Scientist: The target is RNA pyrophosphohydrolase from Gammaproteobacteria, an enzyme that trims the 5′ end of RNA; the chain here may be one domain of it. Target sequence: MGIILCNDEGRVFWAKRVGVSSWQFPQGGINPNEDPETAMYRELWEETGLQRHHVQILGRTRYWLRYQLPDRYIRKNSLPLCIGQKQIWFMLRLVAQDSSVSFDHCVNPEFDSWRWVDYWDPLKDVVYFKRRVYYKAMSELGELLTLDAVPVNSAGYLNSARGWW
The binder is a nanobody, and both chains are numbered sequentially from their first residue. Starting nanobody: QVQLVESGGGLVQAGGSLRLSCAASGSTISTYSMGWYRQAPGKQRELVAVILTDGSTFYADSVEGRSTISSDNAKNTVYLQLSSLKPEDTAVYYCNAFRSSSRRGGRARNYWGQGTQVTVSS

Here is the predicted structure of the unmutated complex.
Amino acid sequence: MGIILCNDEGRVFWAKRVGVSSWQFPQGGINPNEDPETAMYRELWEETGLQRHHVQILGRTRYWLRYQLPDRYIRKNSLPLCIGQKQIWFMLRLVAQDSSVSFDHCVNPEFDSWRWVDYWDPLKDVVYFKRRVYYKAMSELGELLTLDAVPVNSAGYLNSARGWW
Amino acid sequence: QVQLVESGGGLVQAGGSLRLSCAASGSTISTYSMGWYRQAPGKQRELVAVILTDGSTFYADSVEGRSTISSDNAKNTVYLQLSSLKPEDTAVYYCNAFRSSSRRGGRARNYWGQGTQVTVSS
Repeated sequence: MGIILCNDEGRVFWAKRVGVSSWQFPQGGINPNEDPETAMYRELWEETGLQRHHVQILGRTRYWLRYQLPDRYIRKNSLPLCIGQKQIWFMLRLVAQDSSVSFDHCVNPEFDSWRWVDYWDPLKDVVYFKRRVYYKAMSELGELLTLDAVPVNSAGYLNSARGWW
Repeated sequence: QVQLVESGGGLVQAGGSLRLSCAASGSTISTYSMGWYRQAPGKQRELVAVILTDGSTFYADSVEGRSTISSDNAKNTVYLQLSSLKPEDTAVYYCNAFRSSSRRGGRARNYWGQGTQVTVSS
């Protein structure tokens, strides 16, 4: 499963893997008998140090998304042979300070740095064989970026978009 | 507030071409990521194409190779050219404008048009 972690500015968490110049969203496997939301919170903590109370779930993808590994990334001697992944994606909003993100909370962190980037920028930088699944997850979940749990200080939401468009 | 008005939809024969237009008002599109989505009856809305502020474009598999998204900042308009149209392209097509906040503590902006019907006959 994968995690699109956003802020109120409409930017997304974009992180660099330890030891390489490869950037990605947080992602990980689902354990046997583990439901996707439990797996999401576990991977969120493992990869970012963020706990359940640091985030608000905005939504998840309706169906499993998949991508196919290039031949050179396929472990030919694995059983069963893994030629790709199926993924459910969650969109989360960070509702804590940016300083709540930590990579020193575990022995072998996945990431060593991170930044907020414009929503679509990951499509330009992600490894090519993941671009399609990123496109699908981001296109499905992107409508959730403007969900308001708390009124904005402007009076705009009280006067309804119907009358002001 | 940004208003988006789609046009250029209609009935077209399979194998034909169509250009959809999305005219924006209330703000310039040059600061927005602009997208075209479509929704066929009984299906989820899907992203067809997106053009980013730097001109980068991305396409759904279903239209790659036969679609072009482009923008004309002088006319404040984004276009979707579809060719080699198929009956499965029949849908309501929606224009979308999205922008992250330019200010610290600001809110993202996400606007949708009303849609334009495209019907492809066999």
Where does it sit?

Colleague: Mostly on the target's helices, around W120, L123, K124, R131, R132, Y135 and E143, with nearby strand and loop residues such as D8, E9, G10 and R11. In the nanobody, framework residue L47 and CDR2 residues L52, D54 and F58 cover the helices. CDR3 reaches E9, G10, R11, Y119 and L145. Framework R45 and D61 form salt bridges with target E143 and R132. Structures and outcomes alike are a prediction model's opinion of the interface; none is a lab measurement.

Scientist: Start in CDR3. What does the substitution S100→N do?

Colleague: Predicted affinity falls. The S100 side chain hydrogen-bonds to the backbone of target G10 and packs on R11. N100 keeps R11 but trades G10 for hydrogen bonds to D118 and the backbone of Y119. Perhaps the larger amide suits this spot less well, even with more partners. S100 stays.

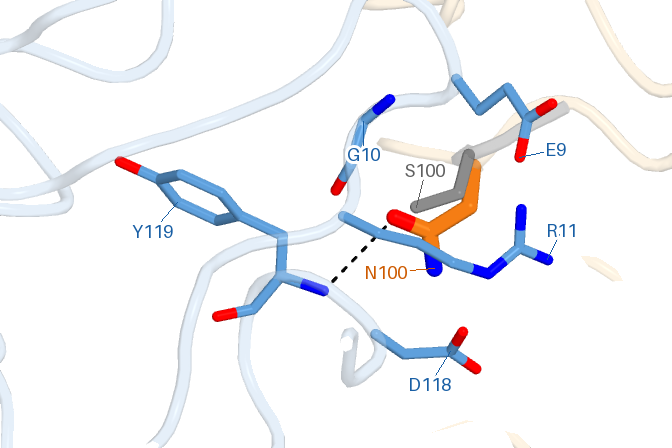
Close-up of S100→N, with the old side chain gray, the new one orange and target residues E9, G10, R11, D118 and Y119 blue. Dashes in these pictures mark polar contacts in a single prediction; only those that persist from model to model count as bonds in the text.

Scientist: In CDR2, how does L52→H fare?

Colleague: It is predicted to bind far worse. L52 lies against target W120 and K124, a greasy side chain on an aromatic ring and a lysine's carbon chain. With H52 the model settles on no reliable placement, so there are no new contacts to read. A likely reason is that the more polar ring is a poor substitute for leucine here.

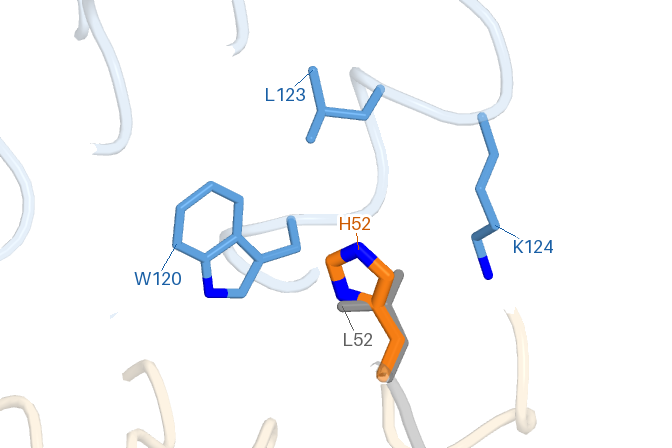
Close-up of L52→H, the variant laid onto the earlier design's pose, with target residues W120, L123 and K124.

Scientist: Two residues along is an acid. What about D54→L?

Colleague: A sharp fall in predicted affinity. D54 forms a salt bridge with target K124, and L54 has no charge to offer in return. This variant, too, lacks a trustworthy pose. Losing the charge pairing is the probable cause.

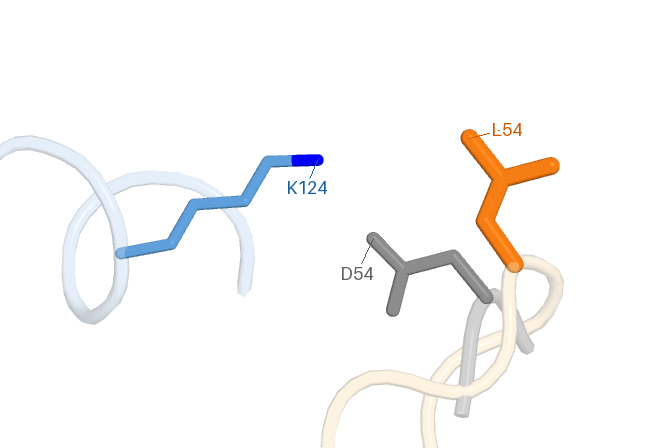
Close-up of D54→L, with target residue K124.

Scientist: CDR1 has a small residue near the helices. What happens with S33→W?

Colleague: The design is predicted to bind much worse than the parent sequence. S33 only grazes target W120, whereas W33 packs against D118, Y119 and W120. Those gains come with losses nearby: L47 no longer packs on W120 or makes its backbone hydrogen bond to Y135, and F58 leaves K124. The bulky ring probably crowds out contacts that matter more.

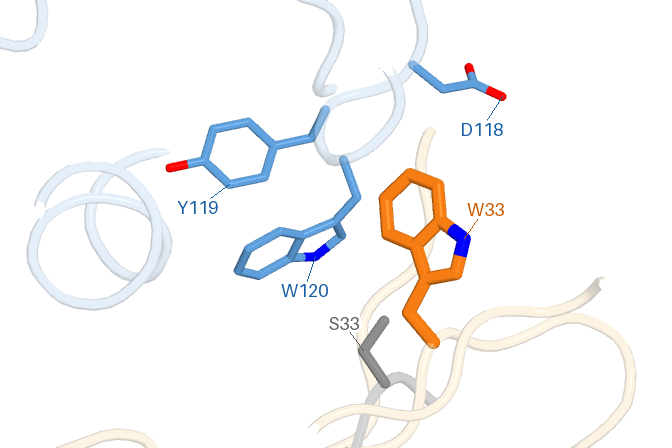
Close-up of S33→W, with target residues D118, Y119 and W120.

Scientist: Back in CDR3, what about F98→T?

Colleague: Predicted affinity drops. F98 packs on target G10, Y119 and L145; T98 just brushes L145. L47's backbone bond to Y135 and F58's packing on K124 also disappear. Threonine is probably too small to cover the surface that phenylalanine covers.

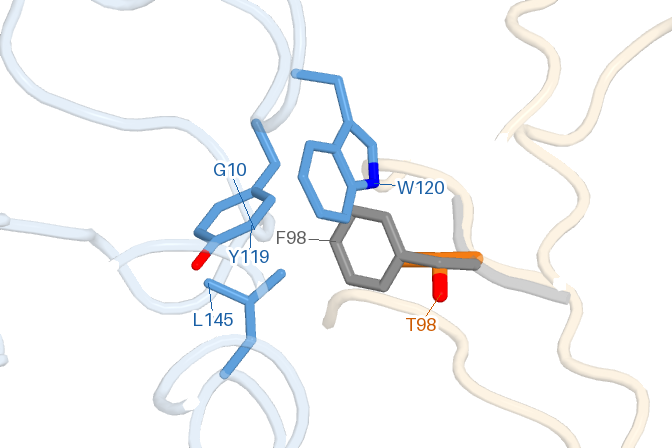
Close-up of F98→T, with target residues G10, Y119, W120 and L145.

Scientist: And S101→G, where CDR3 runs beside target E9?

Colleague: This one is predicted to bind better, so G101 joins the parent sequence. The backbone hydrogen bonds from position 101 to target E9 and R11 remain. The serine side chain's packing on E9 goes, as does G105's backbone bond to E9. The contact list therefore doesn't explain the gain; glycine's extra flexibility may help the loop settle.

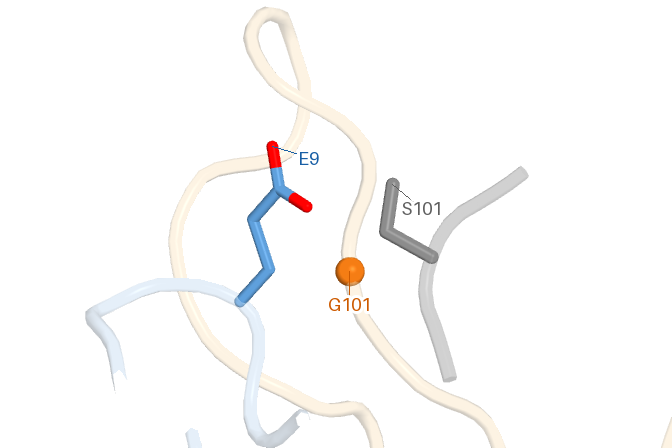
Close-up of S101→G, with target residue E9.

Scientist: Near the end of CDR3, what does Y111→V do?

Colleague: It lowers predicted affinity. Neither Y111 nor V111 holds a steady contact with the target, so the interface offers no explanation. An effect within the nanobody is possible, but the contacts can't show it. Y111 stays.

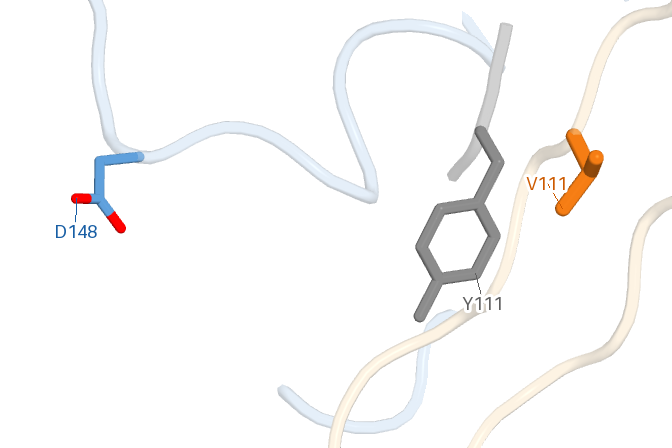
Close-up of Y111→V, with target residue D148.

Scientist: Does R103→L, further back in the same loop, change anything?

Colleague: Yes, it is predicted to bind worse. Both side chains make only marginal contact with target E9, so the contacts say little. Losing a positive charge near that acid may contribute. The parent sequence keeps R103.

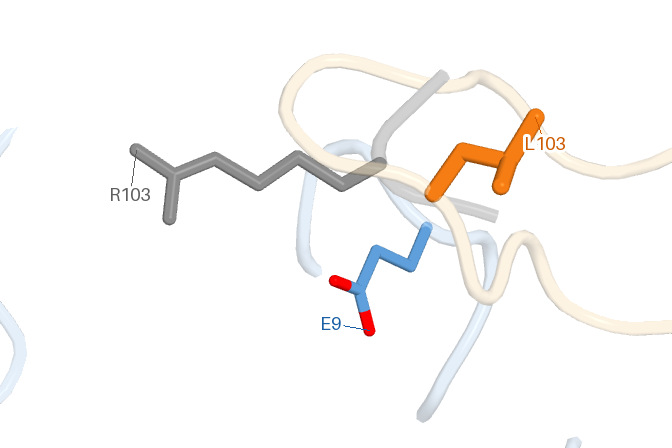
Close-up of R103→L, with target residue E9.

Scientist: F58→Y in CDR2 adds only a hydroxyl. How does it do?

Colleague: Much worse, by prediction. F58 packs on target L123, K124, R131 and Y135, while Y58 holds on to L123 alone. The added polar group seems to fit poorly in a place where phenylalanine rests snugly.

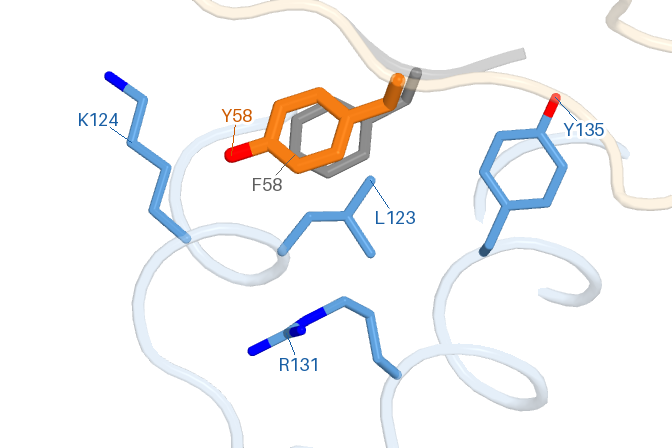
Close-up of F58→Y, with target residues L123, K124, R131 and Y135.

Scientist: Position 52 again, now with a greasy aromatic: L52→F?

Colleague: Predicted affinity falls steeply. L52 packs on target W120 and K124, and F52 gives no dependable pose. Phenylalanine is hydrophobic but larger, so size may matter here as well as greasiness.

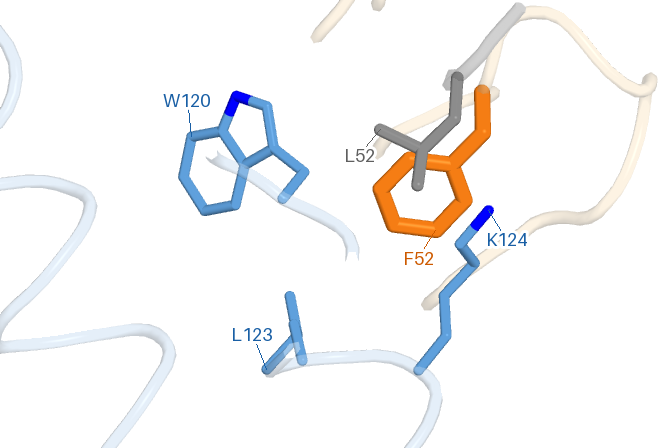
Close-up of L52→F, with target residues W120, L123 and K124.

Scientist: What about R107→V, late in CDR3?

Colleague: It is predicted to bind worse than the parent sequence. R107 sits near target R93, a like charge, yet removing it doesn't help. V107 merely skims D8. In the starting model R107 also pairs with target D148, so losing a positive charge that can reach this acid is a plausible cost.

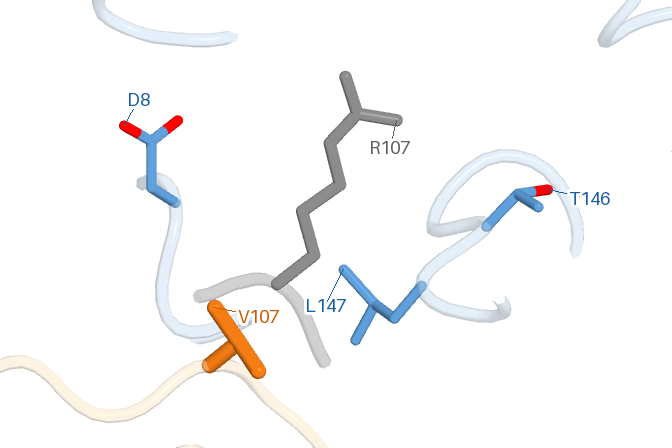
Close-up of R107→V, with target residues D8, T146 and L147.

Scientist: Position 100 once more, with a charge: S100→K?

Colleague: Predicted affinity falls sharply. S100 packs on target R11. K100 forms a salt bridge with D118, but its positive charge also lies close to R11. A108 gains a backbone bond to D8, while V48 loses its backbone bond to Y135, L52 its packing on K124 and F58 its packing on R131. The long, charged chain probably costs more than its new salt bridge returns.

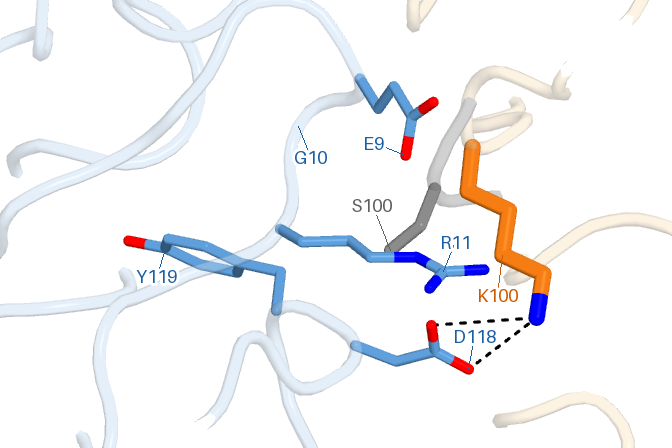
Close-up of S100→K, with target residues E9, G10, R11, D118 and Y119.

Scientist: And A108→P, where CDR3 passes target G10 and T146?

Colleague: The design is predicted to bind better, and P108 is carried forward alongside G101. A108 has only light contact with target D8, E9, G10 and T146; P108 packs firmly on E9, G10 and T146. R103 also moves near R11, a like charge. Proline's larger nonpolar surface likely accounts for the improved packing.

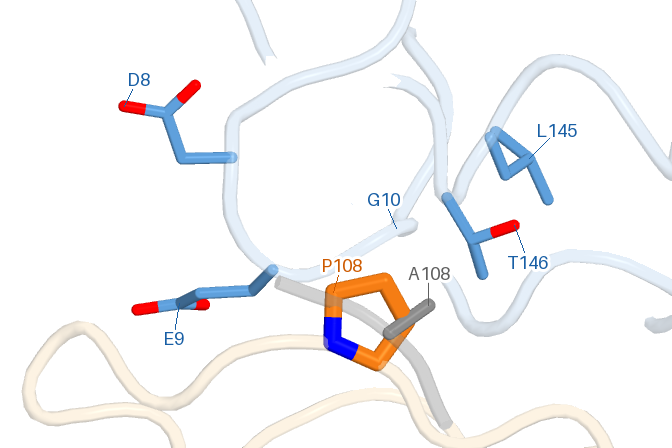
Close-up of A108→P, with target residues D8, E9, G10, L145 and T146.

Scientist: Next to R103, what does R104→Y do?

Colleague: It is predicted to bind far worse. R104 hardly meets target E9, and Y104 has no lasting contact at all. V48 loses its backbone bond to Y135, and R103 moves away from R11. Such small changes don't account for so large a drop, though losing a positive charge near E9 could be part of it.

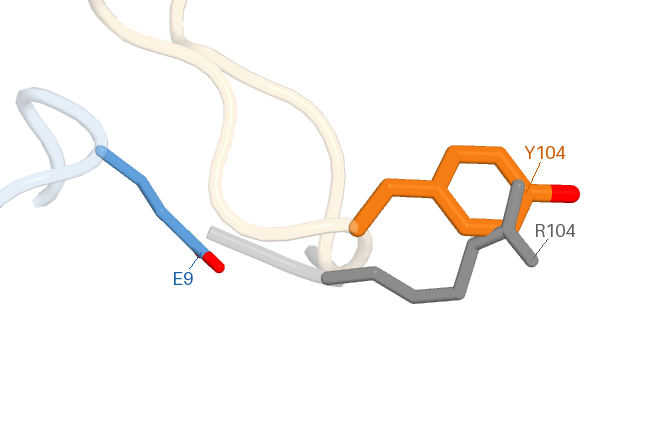
Close-up of R104→Y, with target residue E9.

Scientist: Position 98 returns with a longer polar side chain: F98→Q?

Colleague: Predicted affinity is essentially unchanged, so F98 stays. F98 packs on target Y119 and L145, whereas Q98 lightly touches Y119, W120, G142 and L145. S100 gains a hydrogen bond to D118, which may offset the weaker packing.

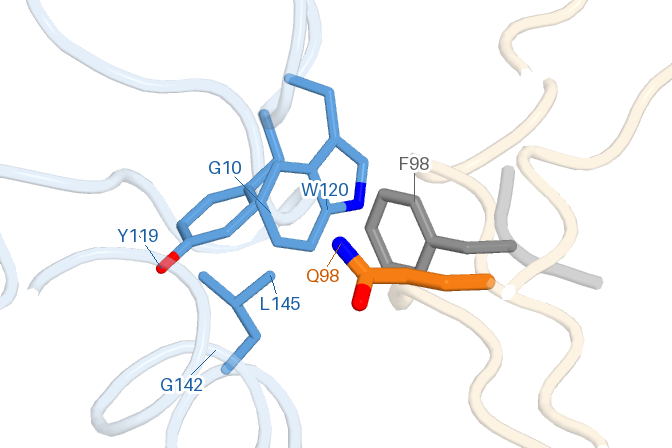
Close-up of F98→Q, with target residues G10, Y119, W120, G142 and L145.

Scientist: In CDR1, how does S33→K compare?

Colleague: Far worse, according to the prediction. S33 barely reaches target W120, and K33 packs on it. Around it, Q44 gains a hydrogen bond to R62, F98 packs on W120, and S100 bonds to the backbone of Y119. But L47 loses W120, and both L47 and V48 lose their backbone bonds to Y135. A long side chain at 33 apparently disturbs its neighbors.

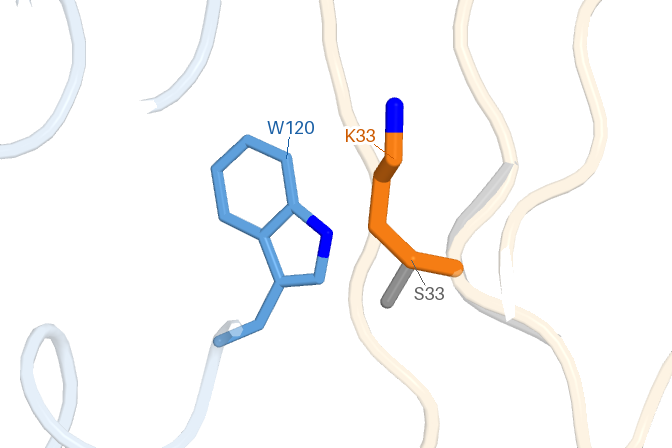
Close-up of S33→K, the old binder laid onto the new pose, with target residue W120.

Scientist: What if the proline changes, as P108→N?

Colleague: Predicted affinity falls a long way. P108 packs on target E9, G10 and T146; N108 makes only faint contact with D8, E9, G10 and L145. Y37 gains packing on E143, and R103 leaves R11. Polar asparagine probably packs less well here than nonpolar proline.

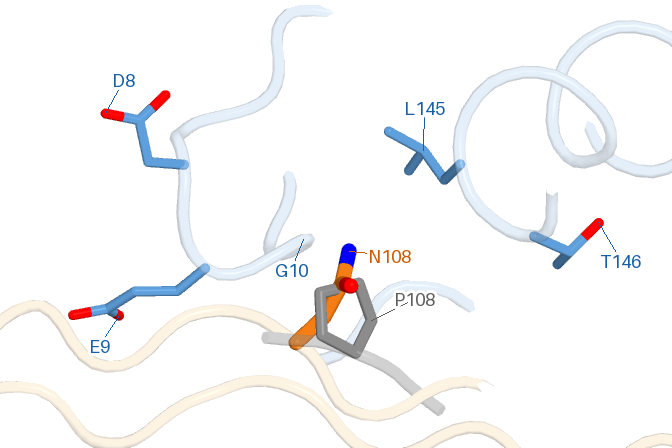
Close-up of P108→N, with target residues D8, E9, G10, L145 and T146.

Scientist: And D54→T, which is polar but uncharged?

Colleague: It is predicted to bind much worse. D54's salt bridge with target K124 vanishes, and T54 finds no steady partner. L52 and F58 also stop packing on K124, and V48 loses its backbone bond to Y135. Polarity alone doesn't seem to replace the negative charge.

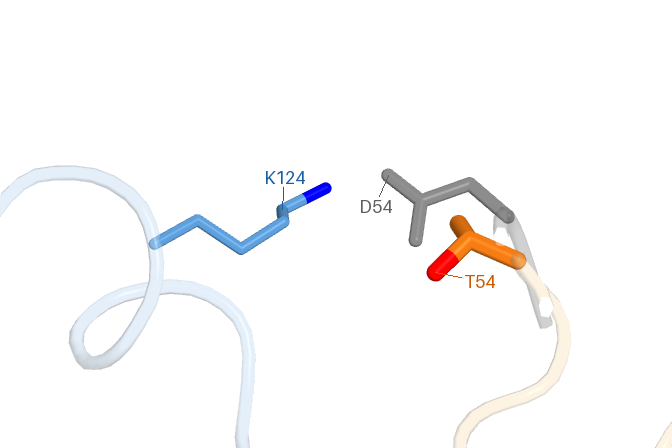
Close-up of D54→T, with target residue K124.

Scientist: Which sequence is best overall?

Colleague: The parent sequence carrying S101→G and A108→P, predicted to bind far better than the starting nanobody. Final nanobody: QVQLVESGGGLVQAGGSLRLSCAASGSTISTYSMGWYRQAPGKQRELVAVILTDGSTFYADSVEGRSTISSDNAKNTVYLQLSSLKPEDTAVYYCNAFRSGSRRGGRPRNYWGQGTQVTVSS

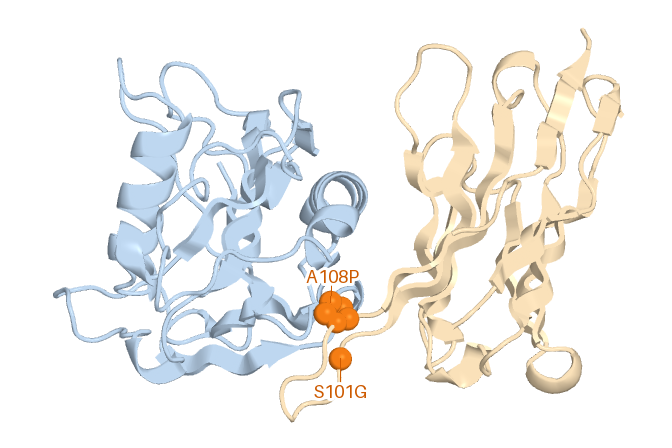
The whole final complex, with the target pale blue, the binder pale orange and the side chains that differ from the start shown as orange spheres.

Scientist: So what does this target want from a binder?

Colleague: On the helices, the predictions favor leucine at 52 against W120 and K124, a negative charge at 54 for K124, and phenylalanine at 58 among L123, K124, R131 and Y135. They favor a small residue at 33; W and K there both coincide with lost L47 contacts.

In CDR3, they favor serine at 100 over N or K, glycine at 101 over serine, and proline at 108 over alanine or asparagine. Position 98 is less clear: T does worse in the starting sequence, but Q roughly matches F in a later parent sequence. Arginine at 103, 104 and 107 and tyrosine at 111 are also favored over the replacements tried, though the contacts explain these preferences poorly.

L47, R45 and D61 appear to support the interface, but no substitution tests them. What to avoid, on these predictions, is bulk at 33, loss of charge at 54, and new contacts bought by disturbing L47, L52 or F58.